The target is a Mut7-C RNase domain-containing protein from Campylobacterota, possibly a single domain of it: MDCRGFVADVHLAKLAKYLRLLGFDTLYFNHIEDNELLHIAKEQKRLILSKDKRLCERDKKRCLLITEKDLEAQIKEVLQRCSNLKCKPFSRCLVDNIPLEPIEKGKILDRLPPKVKRYYTQFWICPTCGRIYWHGSHYEKMKRFIEQVCD

The starting design is a 93-residue minibinder: DDDDDDDDRRRRRRQRRRDREILQRLVARFERLAEILENSEGMSEEEYEEVLDLMQEVLEELMFLRLDSDDDAGLIYYDRFIRESERFIRRAQ

The two are predicted to dock like this:
């Protein structure tokens, strides 16, 4: 099944953030009414991710009921439903949910901490908030996790 | 199934409490390091840079906690503090 993007129930905030980490366009809200959630999903062509069985029964083709409790298993539920998706790890701003852009080190030297300036050469920027990303201390842990869930 | 749901709620509650305690320690550590930089007269460039690197490490732990947390009620607080911490580090450089 071809998927374009997601909108997650508030109870799935961790799943939504990890889907962003995998490069997937994913919305989530602290509070949202069911009718508005269904409207966003239809209008923006998003798959709803929810633990609410009654919500998913209202529109089964636009809602994936998440039944697993473990994050890794939940991600696999999503990838099984959306078999055409390819992981693009670390390609999307976790806060703003938009693609990151590569940026040359020379343009941001004055924004880099001393160790980062000394040891890292590849950087990305969020065009909305301006946050600078690199493959830092948590990258290897996250890479290992990503290899377990992505092909 | 009701027993499993109650166990899951208790487990999530304990995790949120632990996450909040970790958050509070990271914030306090960041604030202490910031005070050191604000009172940095006579500090060598190497010592100054070491404190900046420690502050960056704390910020990265805060960002990781934010990513890995289910605490929706705390997200606004985490986001604001993280942004302010990033600005502080940038200005201190």

The site is rich in basic side chains. The binder's second helix runs from target P113, P114 and K115, past W134, H138 and M142, to K14, K17 and Y18. All structures and binding outcomes here come from computation, and none from experiment. Each mutant is made from, and compared with, the best design so far, called the template.

## Mutant 1

In helix 2, M63 grazes target R131, F64 rests on target H138 and M142, and the backbone of R66 hydrogen-bonds to target K17. Would M63F/F64W/R66Y bind better or worse than the starting design?

Result: Far better, by prediction, and it becomes the template. The binder shifts. F63 meets target L94, and W64 adds target K141. Y66 keeps the backbone bond, packs against target K17 and V95, and hydrogen-bonds to target Y28 and the L94 backbone. Burying nonpolar surface and removing a positive charge near a lysine probably help, but the three substitutions cannot be credited separately.

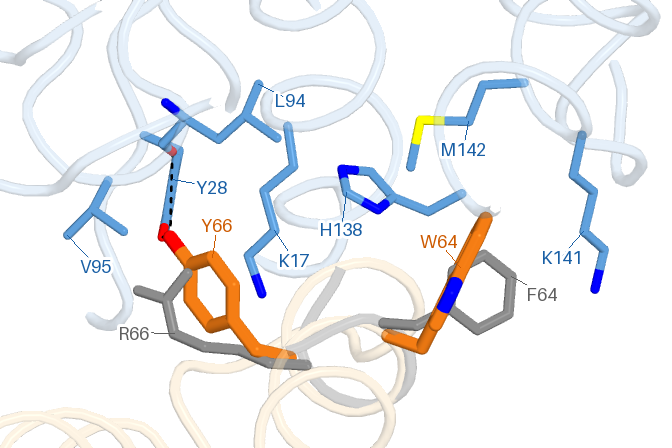
R66Y and F64W beside target K17, Y28, L94, V95, H138, K141 and M142, with old side chains gray, new ones orange and target residues blue. Throughout, dashed lines are the polar contacts of just the one model drawn; a bond that most other predictions lack is treated as absent in the text.

## Mutant 2

Q93, the binder's last residue, touches target D110 and hydrogen-bonds to the target L109 backbone. Is Q93V tolerated without loss of affinity?

Result: Yes, predicted affinity is about unchanged, and the template stays. V93 makes no lasting contact. Chain ends are often mobile, so the glutamine's bond may be worth little.

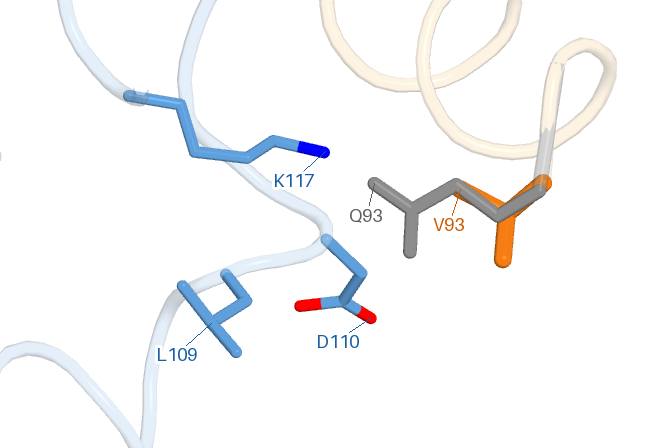
Q93V near target L109, D110 and K117.

## Mutant 3

D68, at the end of helix 2, lies against target K14 and hydrogen-bonds to target Y18. Does D68N gain or lose affinity?

Result: It gains predicted affinity and becomes the template, carrying the earlier three substitutions. N68 keeps both interactions and also packs on target Y18. Elsewhere, binder E61 bonds to target H138, and binder F63 reaches target V95 and Y133. A neutral amide is easier to bury than a carboxylate, which may explain the gain.

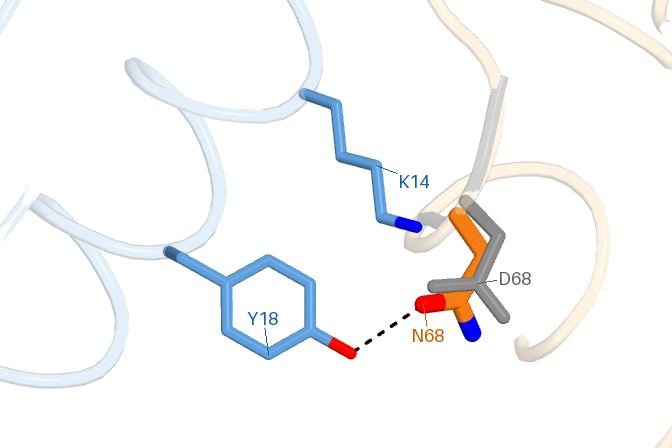
D68N with target K14 and Y18.

## Mutant 4

D53, in helix 2, packs against target P114 and K115 and hydrogen-bonds to the K115 backbone. Would D53M bind better or worse than the template?

Result: Much worse in the model, so it is dropped. M53 finds no stable partner, the binder moves, and its E49 and L52 leave target P114. Aspartate probably anchors this end by accepting a backbone hydrogen bond, a role methionine fills poorly.

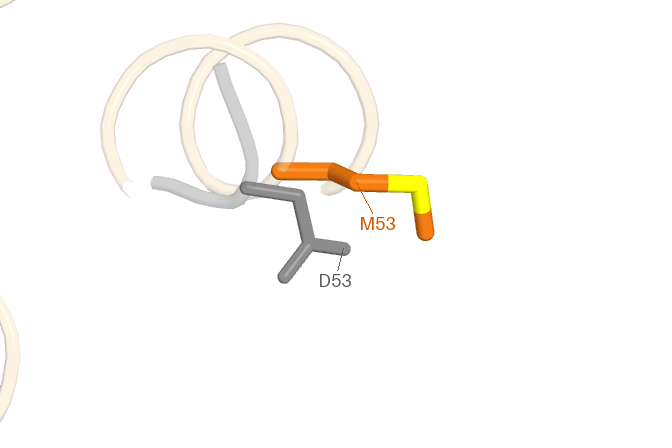
D53M, with the old binder laid onto the new pose and no target residue close enough to draw.

## Mutant 5

Y66 packs on target K17 and V95 and hydrogen-bonds to target K17, Y28 and L94. Is Y66W tolerated without loss of affinity?

Result: Yes, modelled affinity holds about level, and the template keeps tyrosine. W66 loses the bonds to target Y28 and L94 but packs on L94, while binder D72 forms a salt bridge with target K17. These gains may offset the missing hydroxyl.

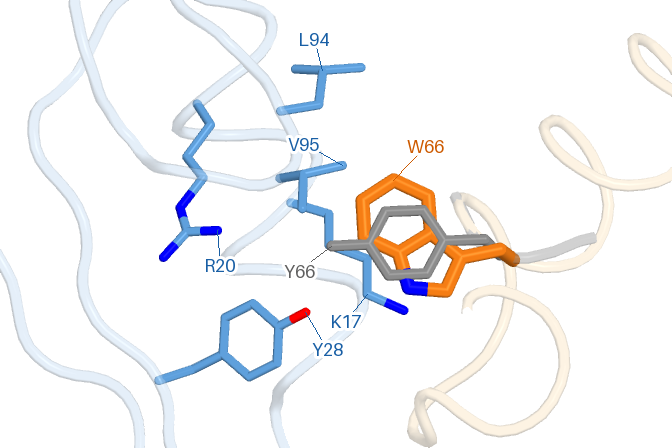
Y66W among target K17, R20, Y28, L94 and V95.

## Mutant 6

F63 sits against target L94, V95 and Y133. Does F63L gain or lose affinity?

Result: Neither; predicted affinity is conserved, and the template stands. L63 only brushes target L94. The close packing of the phenyl ring therefore seems dispensable, although the contacts do not show why.

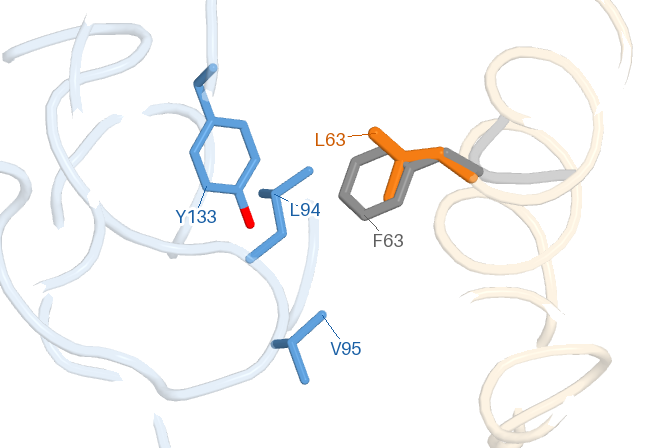
F63L beside target L94, V95 and Y133.

## Mutant 7

Binder E49 touches target P114 and forms a salt bridge with target R118. Binder N68 engages target K14 and Y18, and I89, in helix 3, packs on target L112 and P113. Would E49Q/N68W/I89W bind better or worse?

Result: Worse than the template, by prediction, and it is set aside. Q49 loses the salt bridge and W68 the hydrogen bond to target Y18. W89 spreads onto target R111 and P114, while binder D53 loses its backbone bond to target K115. Added bulk apparently fails to repay the lost polar interactions, though no single substitution can be blamed.

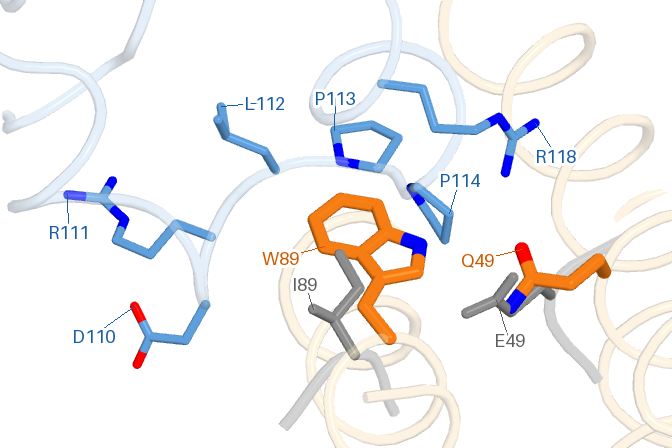
I89W and E49Q along target D110 to P114 and R118.

## Mutant 8

E57, in helix 2, has no regular partner. Binder N68 meets target K14 and Y18, and binder Q93 meets target L109 and D110. Is E57Q/N68A/Q93G tolerated without loss of affinity?

Result: No, predicted affinity falls, and the template is retained. Q57 and G93 make no lasting contact, while A68 loses target Y18 and scarcely reaches K14. Since position 93 already tolerates valine, N68A is the likeliest cause, but it is not tested alone.

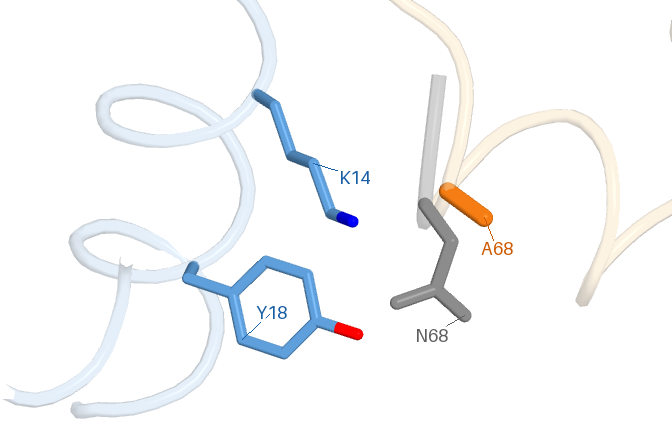
N68A with target K14 and Y18.

## Mutant 9

D8, in helix 1, skims target K51 and K69. Binder F63 packs on target L94, V95 and Y133, and R90, in helix 3, touches target D110. Does D8G/F63Y/R90L gain or lose affinity?

Result: It loses a great deal of predicted affinity and is discarded. The binder repositions, with G8 free of the target, Y63 on target R131 and L90 on target R111. A hydroxyl may suit the nonpolar patch poorly, but glycine could also weaken helix 1, so the cause is uncertain.

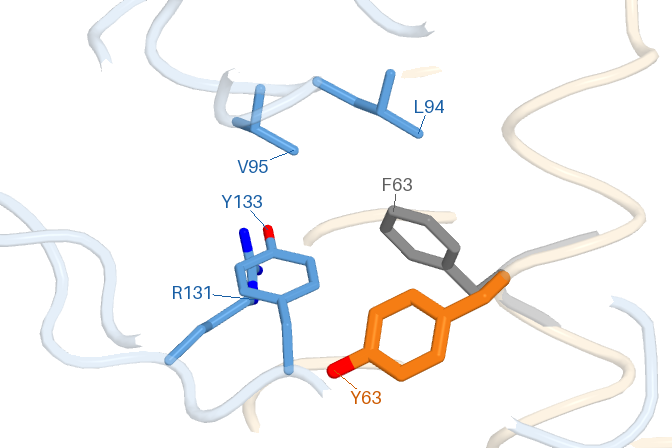
F63Y near target L94, V95, R131 and Y133.

## Mutant 10

E86, in helix 3, packs against target R111 and forms a salt bridge with it. Would E86T bind better or worse than the template?

Result: Neither; the prediction is about the same, and E86 stays. T86 still touches target R111 without the charge pairing. Water competes with surface salt bridges, which may be why this one is expendable.

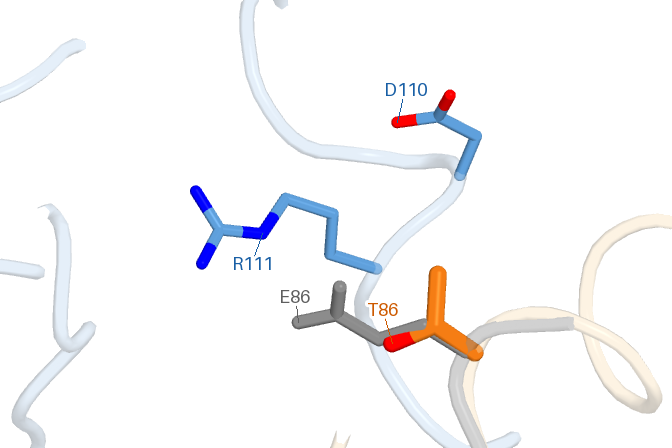
E86T beside target D110 and R111.

## Mutant 11

L67, in helix 2, packs on target K17 and Y18. Binder R90 and Q93 both touch target D110, and Q93 also bonds to target L109. Is L67E/R90Y/Q93R tolerated without loss of affinity?

Result: No, predicted affinity drops sharply, and the template is unchanged. The model cannot place the binder reliably, so no new contacts can be described. Putting a charge where leucine packs is a plausible cause, though the other substitutions may contribute.

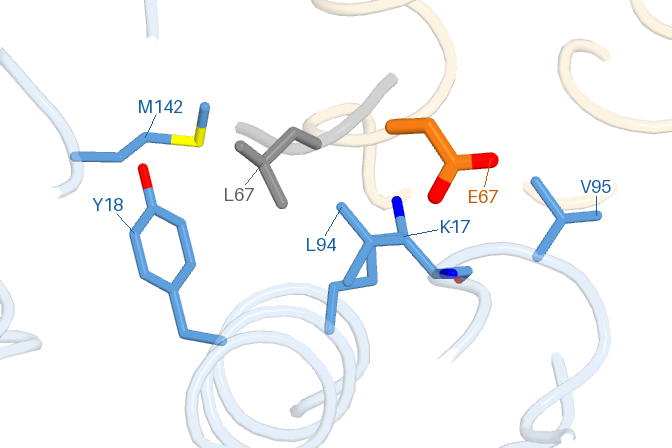
L67E laid onto the template's pose, with target K17, Y18, L94, V95 and M142.

## Mutant 12

Binder S44 lies in a loop without a steady partner. Binder W64 covers target H138, K141 and M142, and binder Y66 engages target K17, Y28, L94 and V95. Does S44T/W64M/Y66W gain or lose affinity?

Result: Neither; computed affinity is about level, and the template remains. T44 stays clear, M64 keeps only target H138, and W66 packs as in mutant 5. Since Y66W alone is neutral, the broad coverage of W64 appears optional.

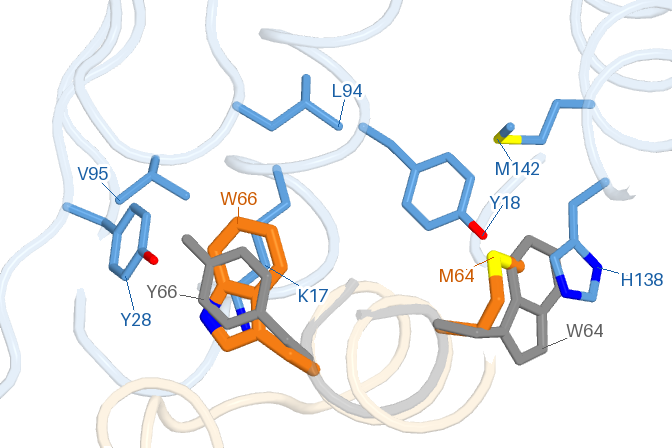
Y66W and W64M with target K17, Y18, Y28, L94, V95, H138 and M142.

## Mutant 13

Binder D8 lightly touches target K51 and K69, binder D53 holds target P114 and K115, and binder F63 rests on target L94, V95 and Y133. Would D8E/D53W/F63I bind better or worse?

Result: Far worse than the template, by prediction, and it is not kept. In a shifted pose, E8 grazes target K69 and I63 grazes target L94 and R131. W53 packs on target K115 and V116 without the backbone bond. Mutant 4 makes the loss of aspartate the leading suspect.

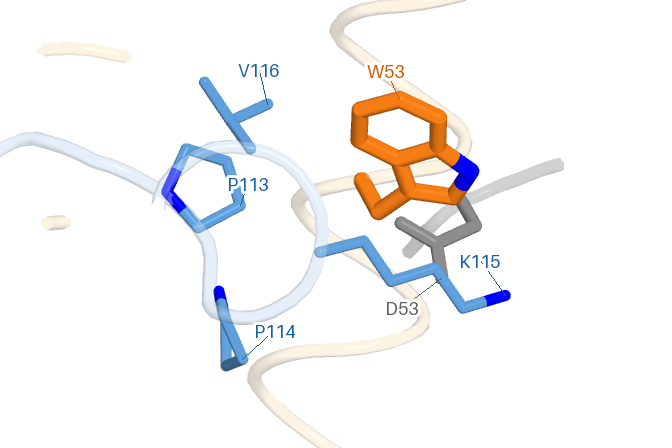
D53W next to target P113, P114, K115 and V116.

## Mutant 14

Binder L67 lies against target K17 and Y18. Is L67K tolerated without loss of affinity?

Result: No, the predicted loss is large, and leucine stays. No dependable binding arrangement emerges. Lysine would bring a positive charge beside target K17, into a spot that probably needs a nonpolar side chain.

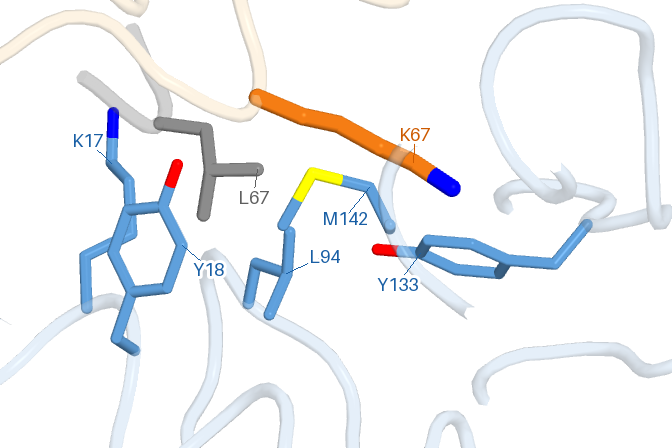
L67K with target K17, Y18, L94, Y133 and M142.

## Mutant 15

D70, in the loop after helix 2, hydrogen-bonds to the target K14 backbone. Does D70N gain or lose affinity?

Result: Neither; expected affinity is conserved, and the template keeps D70. N70 bonds to the backbone of both target A13 and K14. The similarly sized amide seems to do the same job without a charge.

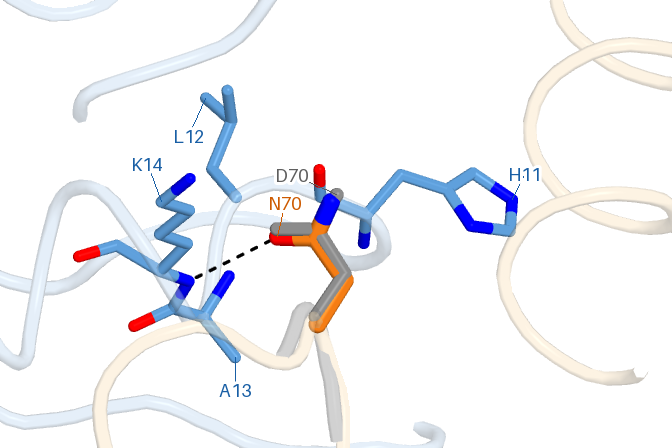
D70N beside target H11, L12, A13 and K14.

## Mutant 16

R12, in helix 1, packs on and hydrogen-bonds to target H11. Binder W64 covers target H138, K141 and M142, while binder Y66 meets target K17, Y28, L94 and V95. Would R12N/W64M/Y66W bind better or worse?

Result: About the same as the template in the model, so it is not adopted. N12 lets go of the target, while M64 and W66 pack as in mutant 12. That comparison suggests the contact with target H11 adds little.

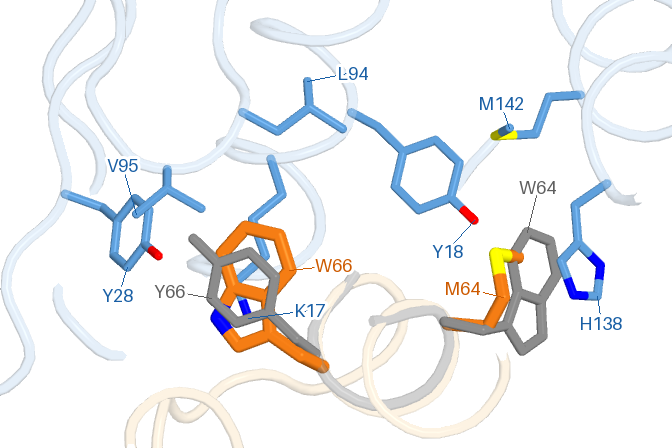
Y66W and W64M among target K17, Y18, Y28, L94, V95, H138 and M142.

## Mutant 17

Binder L67 packs against target K17 and the ring of target Y18. Is L67Q tolerated without loss of affinity?

Result: No, predicted affinity falls steeply, and the template stays. Again the binder cannot be placed with confidence. Glutamine is uncharged, so charge alone cannot explain the losses at this position. Removing leucine's hydrophobic packing is the explanation that fits glutamate, lysine and glutamine alike.

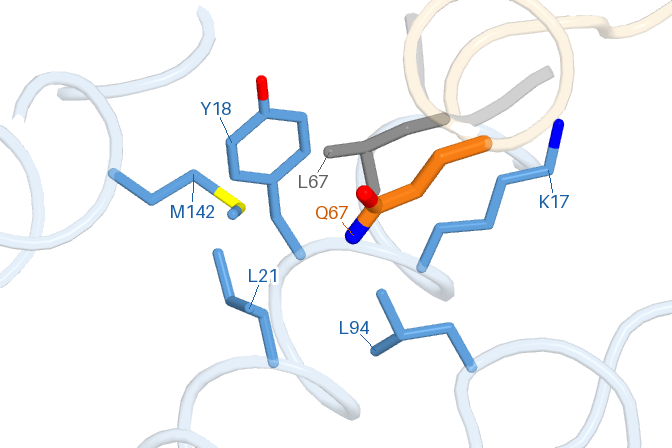
L67Q laid onto the template's pose, with target K17, Y18, L21, L94 and M142.

## What the target wants

The best design is mutant 3, which carries M63F/F64W/R66Y/D68N and is predicted to bind far better than the start: DDDDDDDDRRRRRRQRRRDREILQRLVARFERLAEILENSEGMSEEEYEEVLDLMQEVLEELFWLYLNSDDDAGLIYYDRFIRESERFIRRAQ

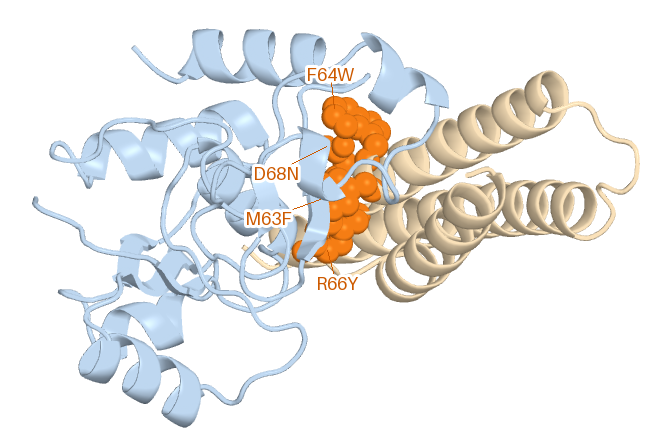
The final complex, with the target pale blue, the binder pale orange and side chains changed from the start as orange spheres.

The predictions favor an interface carried by helix 2 and anchored at two well-separated points. Binder position 53 wants an aspartate bonded to the target K115 backbone, and position 67 wants a hydrophobic leucine against target K17 and Y18. Next to it, position 68 favors a neutral asparagine that both packs on and bonds to target Y18.

Nonpolar or aromatic side chains suit the positions between, with some latitude: phenylalanine or leucine at 63 near target L94, tryptophan or methionine at 64 on target H138, and tyrosine or tryptophan at 66 against target K17 and V95. Binder positions 12, 70, 86 and 93 each accept a substitution with little predicted effect.

The predictions argue most clearly against polar or charged side chains at 67 and large hydrophobic ones at 53. Tryptophan or alanine at 68 and tyrosine or isoleucine at 63 also warrant caution, although they appear only alongside other substitutions.